# Changing an antibody against D-alanyl carrier protein

The target is D-alanyl carrier protein from Bacillota.

Target sequence: MEEKILAILEELCGDEVVREDLDINLTEEDLLDSLDYAELLTEIESAFGIVISPSEVAREDMDTPNKIIAQVKKRLTQ

Starting antibody Fv, numbered sequentially along the heavy (H:) and light (L:) chains: VH: QVQLVQSGAEVKKPGASVKVSCKAFGYGSTLLLIHWVRQAPGQGLEWVGWIVSSTGNTNYAQKFQGRVTMTRDTSISTAYMELSRLRSDDTAVYYCARPLKGHGHLAIWGQGTMVTVSS VL: DIQMTQSPSSVSASVGDRVTIACRASESISSFLNWYQQRPGKAPQLLIYAASNLLSGVPSRFSGSGSGTDFTLTINSLQPEDFATYYCQQHKSSPYTFGGGTKLEIK

Predicted structure:
């Protein structure tokens, strides 16, 4: 699960740093813009069958690799 | 447009340390992921490492592990690279650089800081 | 560490010539390859990212191609300002190694 999320993030952000620093702020570091974020949500649905609506979760709860992993894990265990 | 401005040239003796600064200017002058790259006179480019602005986390080339320390002060949009136990083969121009958007491509470069190590 | 081998190390050419510079990675780097130009006494400047994408403002006479281990920078119709040193760099994995450089000199 975590490896799939990190692979998605590396592709979208174009930088392995997302694997090296799981607390890197993807918005503050200009690694994931709003178009990338929409694609992230699509890729998560494709990989895990989970729909995360932008209205359902604040961007601040999805702005690091660790936070994204936590959001997906939470939904897989519910 | 963002610019990176580095501290001035340094002359050091073997065994000393040097600390080079790199300050971001311009609108959106957020200090992002900063890479450090050096170039010895007449030689090619050598990657030293990076520091993540948002976390302060670092990644150093193995060659520099234990001698290099990268830090930043986000309140003044400034990154630092300190290299200790200097040797003559550390004589080089040291550059900071950052991406325009992730992807590991270094679109914005500082002007370079010459560090000369001589006895 | 991924080794980057550039060839040739230098080339002499005339204004108007077409020049091709090669870069080879010791293992696959997909398309995580950048090309830089460096004029004497200046910082490097990015030309091409992701193997083939020209940075905004870079003249269309520059082009990049390749994927995996073999990459090429091509300069069509050399201009006087193109005489510089060119470096490739991989960013697939740290350390983000550079090629040894190719010095392009006027004939």
């Amino acid at each position: 699960m975590e490896e799939k999320i990190l692979a998605i993030l590396e592709e979208l952000c174009g930088d392995e740093v997302v694997r090296e620093d799981l607390d890197i702020n993807l918005t503050e570091e200009d690694l994931l813009d709003s178009l990338d974020y929409a694609e992230l949500l699509t890729e998560i649905e494709s990989a895990f069958g989970i729909v995360i609506s932008p209205s359902e979760v604040a961007r601040e709860d999805m702005d690091t690799p660790n936070k994204i992993i936590a959001q997906v894990k939470k939904r897989l265990t519910q | 447009q963002v610019q990176l401005v580095q501290s001035g040239a340094e002359v050091k003796k073997p065994g000393a340390s040097v600390k080079v600064s790199c300050k971001a200017f311009g609108y959106g002058s957020t200090l992002l992921l900063i890479h450090w790259v050096r170039q010895a006179p007449g030689q090619g480019l050598e990657w030293v490492g990076w520091i993540v602005s948002s976390t302060g986390n670092t990644n150093y080339a193995q060659k520099f592990q234990g001698r290099v320390t990268m830090t930043r002060d986000t309140s003044i949009s400034t990154a630092y690279m300190e290299l200790s136990r200097l040797r003559s083969d550390d004589t080089a121009v040291y550059y900071c650089a950052r991406p325009l958007k992730g992807h590991g491509h270094l679109a914005i470069w500082g002007q370079g800081t010459m560090v000369t190590v001589s006895s | 560490d991924i080794q980057m081998t550039q060839s040739p190390s230098s080339v002499s050419a005339s204004v108007g010539d077409r020049v091709t510079i090669a870069c080879r990675a010791s293992e696959s780097i997909s398309s995580f390859l950048n090309w830089y130009q460096q004029r004497p006494g200046k910082a490097p400047q990015l030309l091409i990212y992701a193997a083939s994408n020209l940075l905004s403002g870079v003249p269309s006479r520059f082009s990049g191609s390749g994927s995996g281990t073999d990459f090429t920078l091509t300069i069509n119709s050399l201009q006087p300002e193109d005489f510089a040193t060119y470096y490739c760099q991989q960013h697939k994995s740290s350390p983000y190694t550079f090629g040894g450089g190719t010095k392009l000199e006027i004939k």

Every structure and outcome here is a computer prediction, with nothing measured at the bench.

## H:L33Y/H:T55R

Problem: What happens when H:Leu33 in CDR-H1 becomes tyrosine and H:Thr55 in CDR-H2 becomes arginine?

Solution: The variant comes out far behind in the prediction, so the starting design remains the parent. There, H:Leu33 rests against target Val17 and hydrogen-bonds through its backbone to Glu29, while H:Thr55 hydrogen-bonds to target Asp21. Neither replacement can be placed reliably. Both are larger and may crowd the interface, but their effects cannot be separated.

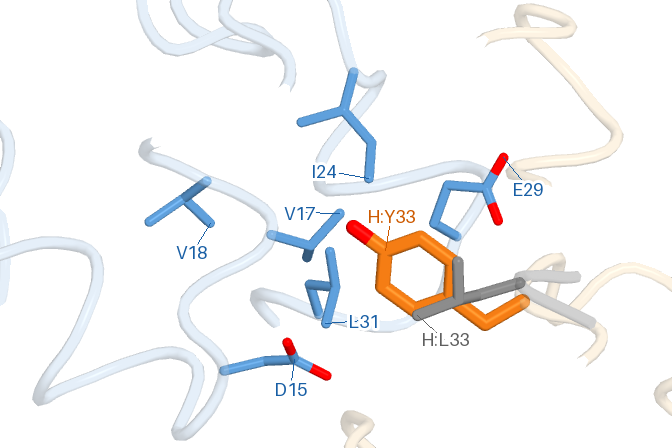
H:L33Y is laid onto the parent's pose, with the old side chain gray, the new one orange, and target residues including Val17 and Glu29 blue. Only one of the repeated predictions is pictured each time, with dashes for its possible hydrogen bonds; only those that persist from model to model count as bonds in the text.

## H:S53M

Problem: How does methionine fare in place of H:Ser53 in CDR-H2?

Solution: It scores far below the parent and is dropped. The serine hydrogen-bonds to target Glu29 through its backbone, and the methionine's position is uncertain. Methionine has the same backbone, so that contact alone does not explain the loss, though a longer side chain may lack room.

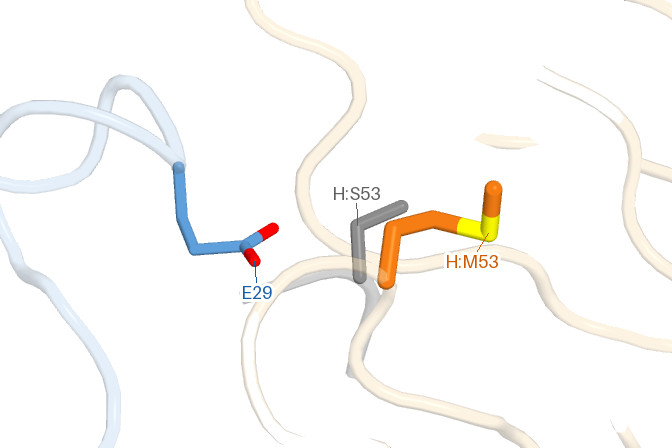
H:S53M is overlaid on the parent's pose beside target Glu29.

## H:W50Y

Problem: What if H:Trp50 in CDR-H2 becomes tyrosine, a smaller aromatic residue?

Solution: The variant comes out about level, and the parent stays. Tryptophan lies against target Val17 and Glu20. Tyrosine keeps the Val17 contact and hydrogen-bonds to Glu20, which may make up for its smaller surface.

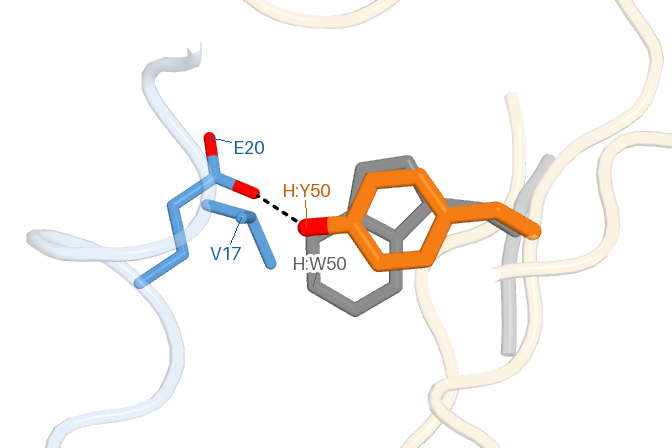
H:W50Y appears with target Val17 and Glu20.

## H:T55V

Problem: Valine resembles threonine in shape, with a methyl for the hydroxyl. How does it compare at H:Thr55?

Solution: The prediction puts it far behind, so threonine stays. The parent residue touches target Asp21 and Asp23 and hydrogen-bonds to Asp21, whereas valine has no dependable placement. Its side chain cannot donate that bond and probably suits these carboxylates poorly.

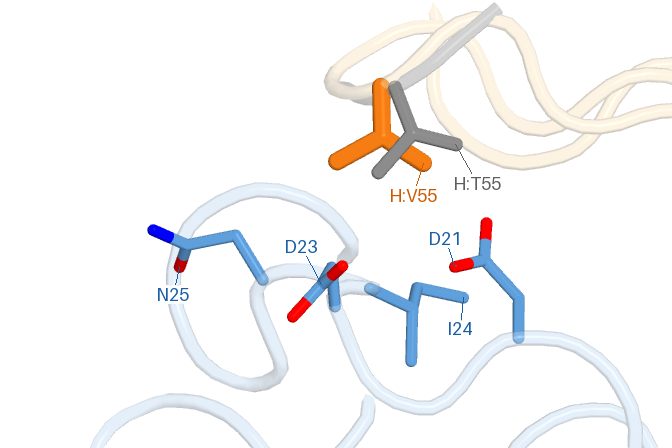
H:T55V is laid onto the parent's pose near target Asp21, Asp23, Ile24 and Asn25.

## L:Y96F

Problem: What follows when L:Tyr96 in CDR-L3 becomes phenylalanine?

Solution: This variant scores below the parent and is set aside. Tyrosine both leans on target Glu16 and hydrogen-bonds to it. Phenylalanine's contacts are unresolved, but it lacks the hydroxyl, which suggests that this glutamate prefers a polar partner.

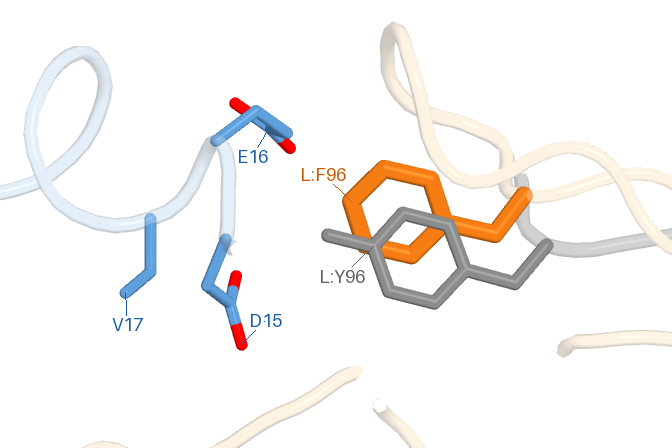
L:Y96F is shown with target Asp15, Glu16 and Val17.

## H:N57D

Problem: Suppose H:Asn57 in CDR-H2 becomes the similarly sized aspartate. Where does the variant land?

Solution: It lands far behind in the prediction, and asparagine is retained. The amide sits against target Asp21 and hydrogen-bonds to it. Aspartate cannot be located with confidence, but it would replace a donor with a negative charge facing another, so repulsion is a likely cause.

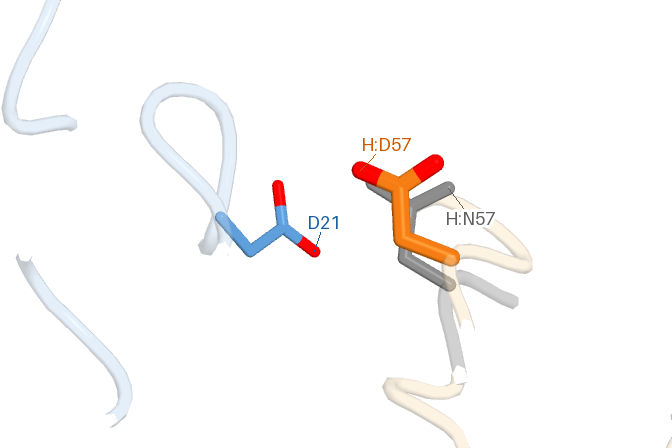
H:N57D is drawn beside target Asp21.

## H:V52K

Problem: What does a positively charged lysine do in place of H:Val52 in CDR-H2?

Solution: It scores far below the parent and goes no further. Valine nestles against target Ile24 and Glu29, and no trustworthy arrangement emerges for lysine. Despite the nearby acid, this spot seems to call for compact, nonpolar packing.

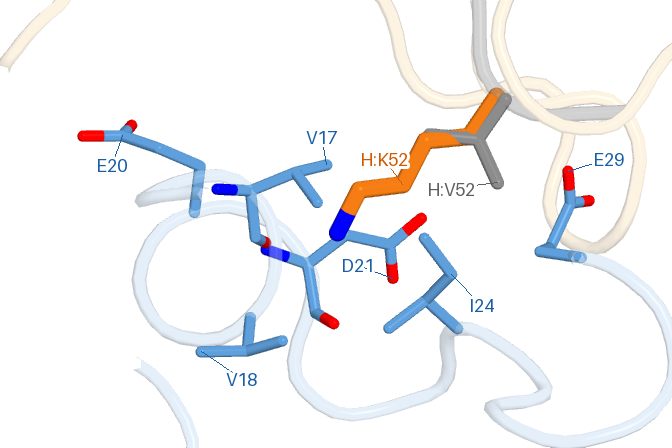
H:V52K is overlaid on the parent's pose among target residues including Asp21, Ile24 and Glu29.

## H:W50A

Problem: How does the design respond to alanine at H:Trp50?

Solution: It falls far behind in the prediction, so tryptophan stays. Alanine's placement is unclear, but a lone methyl group probably cannot cover target Val17 and Glu20 as the broad indole does.

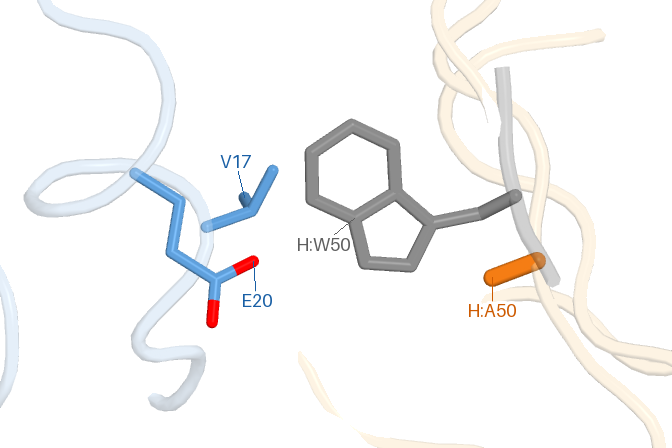
H:W50A is shown alongside target Val17 and Glu20.

## H:G104H

Problem: What happens when H:Gly104 in CDR-H3 becomes histidine?

Solution: The variant scores far below the parent and is discarded. Glycine only grazes target Gly14 and Asp15, and histidine has no well-defined position. Such faint contacts explain little. The loop may need glycine's flexibility or have no space for a ring.

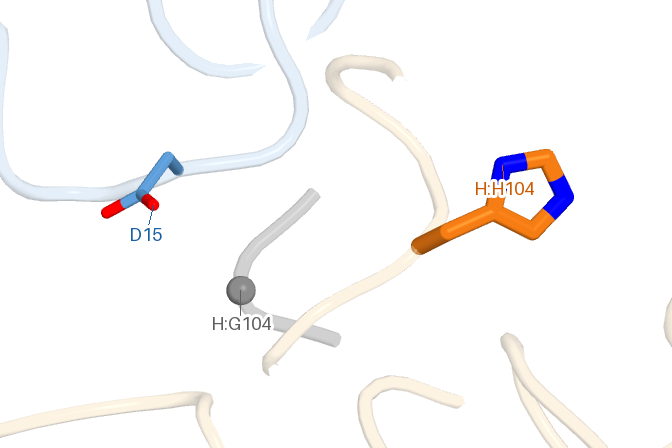
H:G104H is laid onto the parent's pose next to target Asp15.

## H:T55N

Problem: How does asparagine compare with the parent's H:Thr55?

Solution: The two score about the same, and threonine is kept. Asparagine preserves the hydrogen bond to target Asp21 but gives up the packing against Asp21 and Asp23. Elsewhere, H:Ser54 loses its bond to the backbone of target Asn25 and gains contact with Glu28, while L:Ser94 gains hydrogen bonds to target Glu20. Set beside valine, this suggests that bonding to Asp21 matters more than threonine's exact shape.

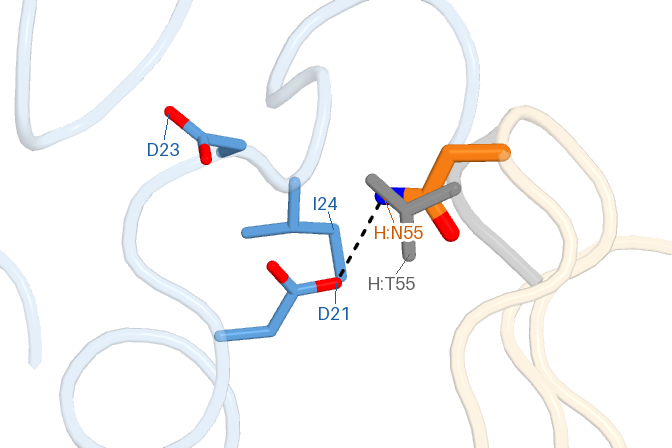
H:T55N appears with target Asp21, Asp23 and Ile24.

## H:K101Y

Problem: What is the effect of exchanging H:Lys101 in CDR-H3 for tyrosine?

Solution: The variant comes out behind in the prediction, and lysine remains. Lysine forms salt bridges with target Asp33 and Asp36. Where tyrosine would sit is uncertain, but a neutral ring cannot pair charges, which probably accounts for the decline.

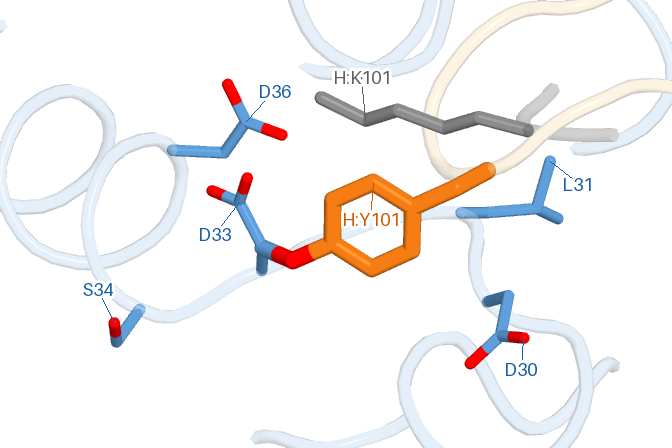
H:K101Y is drawn with target residues including Asp30, Asp33 and Asp36.

## L:F32R

Problem: What if L:Phe32 in CDR-L1 becomes arginine?

Solution: The variant scores above the parent and takes its place. Phenylalanine rests on target Gly14, whereas arginine lies against target Glu10 and forms a salt bridge with it. The gain plausibly comes from a long, positive side chain reaching an acid that the ring leaves unengaged.

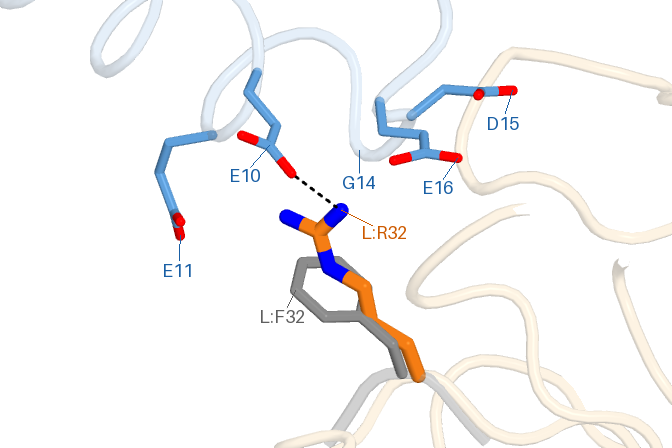
L:F32R is shown with target residues including Glu10, Glu11 and Gly14.

## H:W50L

Problem: With L:Arg32 carried forward, how does leucine fare at H:Trp50?

Solution: It comes out far behind in the prediction, leaving the parent unchanged. No reliable contacts can be assigned to leucine in place of tryptophan's with target Val17 and Glu20. Together with alanine and tyrosine, it suggests that this site needs a broad aromatic face and that being hydrophobic is not enough.

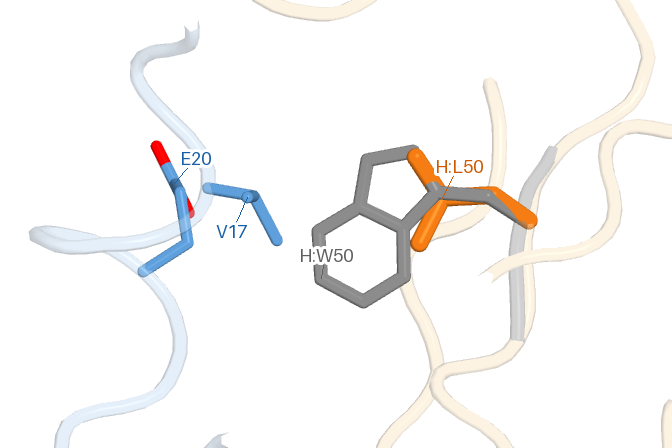
H:W50L is overlaid on the parent's pose by target Val17 and Glu20.

## H:P99N/L:Y96K

Problem: H:Pro99 in CDR-H3 becomes asparagine, and L:Tyr96 in CDR-L3 becomes lysine. How does the pair do?

Solution: It comes out ahead in the prediction, and both changes enter the parent. L:Lys96 replaces tyrosine's hydrogen bond and packing at target Glu16 with a salt bridge. H:Asn99 brushes target Asp15, where proline has no consistent contact.

Nearby, H:Lys101 gains a hydrogen bond to the backbone of target Leu12 and contact with Leu31, while H:Gly102 loses a backbone bond to target Asp30. Lysine fits the idea that Glu16 wants a polar partner, but removing proline may also reshape CDR-H3, so neither change can be credited alone.

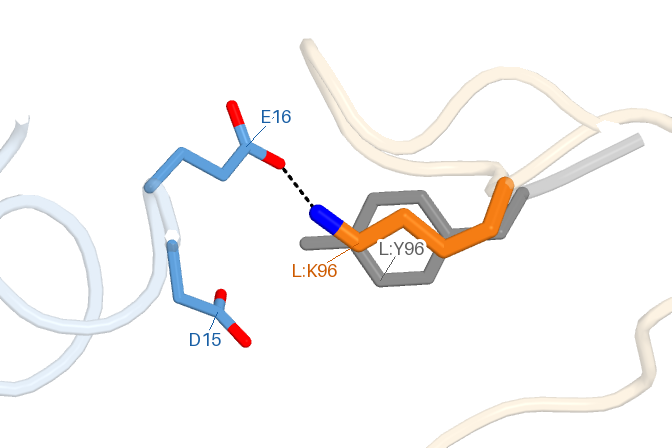
L:Y96K appears beside target Asp15 and Glu16.

## H:L32G

Problem: What happens when H:Leu32 in CDR-H1 becomes glycine?

Solution: Scoring above the parent, this variant is carried forward. Leucine presses against target Glu29 and Asp30, while glycine only skims Glu29. However, H:Arg98 gains a salt bridge with target Asp30, and H:Asn99 gains a hydrogen bond to the backbone of target Glu29. Removing a greasy side chain may give CDR-H3 access to these acidic residues.

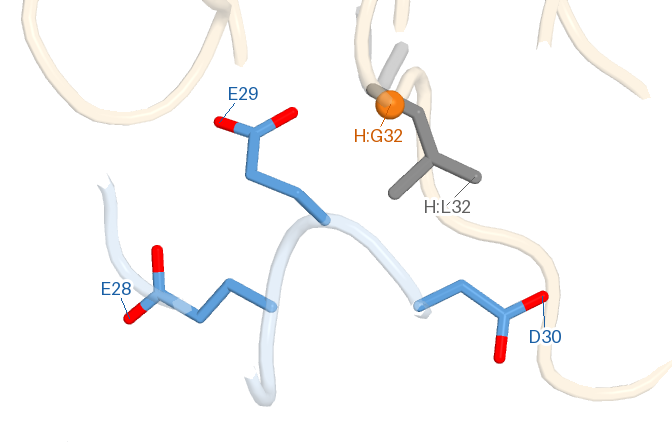
H:L32G is shown with target Glu28, Glu29 and Asp30.

## H:S54Q

Problem: How does glutamine, another polar residue, compare with H:Ser54 in CDR-H2?

Solution: It scores far below the parent, so serine stays. Glutamine keeps the packing against target Asn25 and the bond from its own backbone to Glu29. It loses serine's side-chain hydrogen bonds to Glu29 and the Asn25 backbone, along with the packing against Glu29.

The effects spread. H:Asn99 loses its bond to target Glu29, and H:Lys101 loses target Leu12 and Leu31. New hydrogen bonds from H:Asn59, H:Gly102 and L:His91 to target Glu20, Asp30 and Gly14, respectively, do not compensate. Glutamine is probably too long to reproduce serine's close fit.

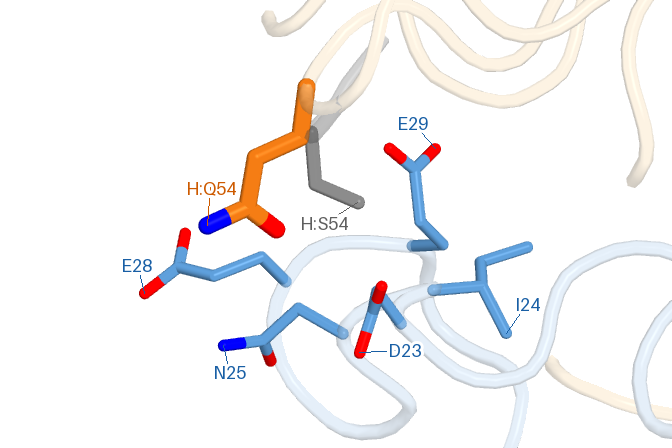
H:S54Q is drawn with target residues including Asn25, Glu28 and Glu29.

## The resulting design

The best design carries H:L32G/H:P99N/L:F32R/L:Y96K. It comes out far ahead of the start in the prediction, and its interface is modelled with moderate confidence.

Final sequence: VH: QVQLVQSGAEVKKPGASVKVSCKAFGYGSTLGLIHWVRQAPGQGLEWVGWIVSSTGNTNYAQKFQGRVTMTRDTSISTAYMELSRLRSDDTAVYYCARNLKGHGHLAIWGQGTMVTVSS VL: DIQMTQSPSSVSASVGDRVTIACRASESISSRLNWYQQRPGKAPQLLIYAASNLLSGVPSRFSGSGSGTDFTLTINSLQPEDFATYYCQQHKSSPKTFGGGTKLEIK

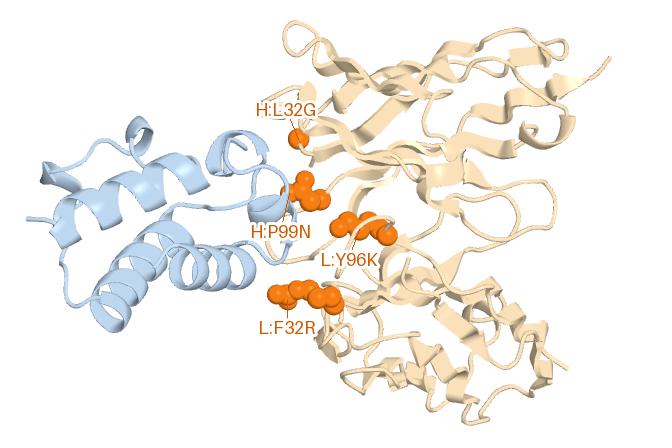
The whole final complex shows the target in pale blue and the binder in pale orange, with side chains that differ from the start as orange spheres.

## What this target wants from a binder

The predictions favor positive side chains placed within reach of this acidic surface. In the final model, L:Arg32 pairs with target Glu10, L:Lys96 with Glu16 and Glu20, H:Arg98 with Asp30, and H:Lys101 with Asp36.

In CDR-H2 they favor short hydrogen-bond donors: H:Ser54 for target Asn25 and Glu29, and both H:Asn57 and threonine or asparagine at H:55 for target Asp21. They also favor tryptophan or tyrosine at H:50 over target Val17, which H:Leu33 touches too, and compact H:Val52 against target Ile24. Small residues are preferred at H:32, H:53 and H:104, perhaps because they leave their neighbors room.

The changes to avoid, on this computed evidence, are a negative charge facing target Asp21, nonpolar replacements for the donors at H:55 and L:96, loss of the ring at H:50 or the charge at H:101, and extra bulk at H:53, H:54 or H:104. Positive charge also depends on placement, since lysine at the packing position H:52 falls far behind.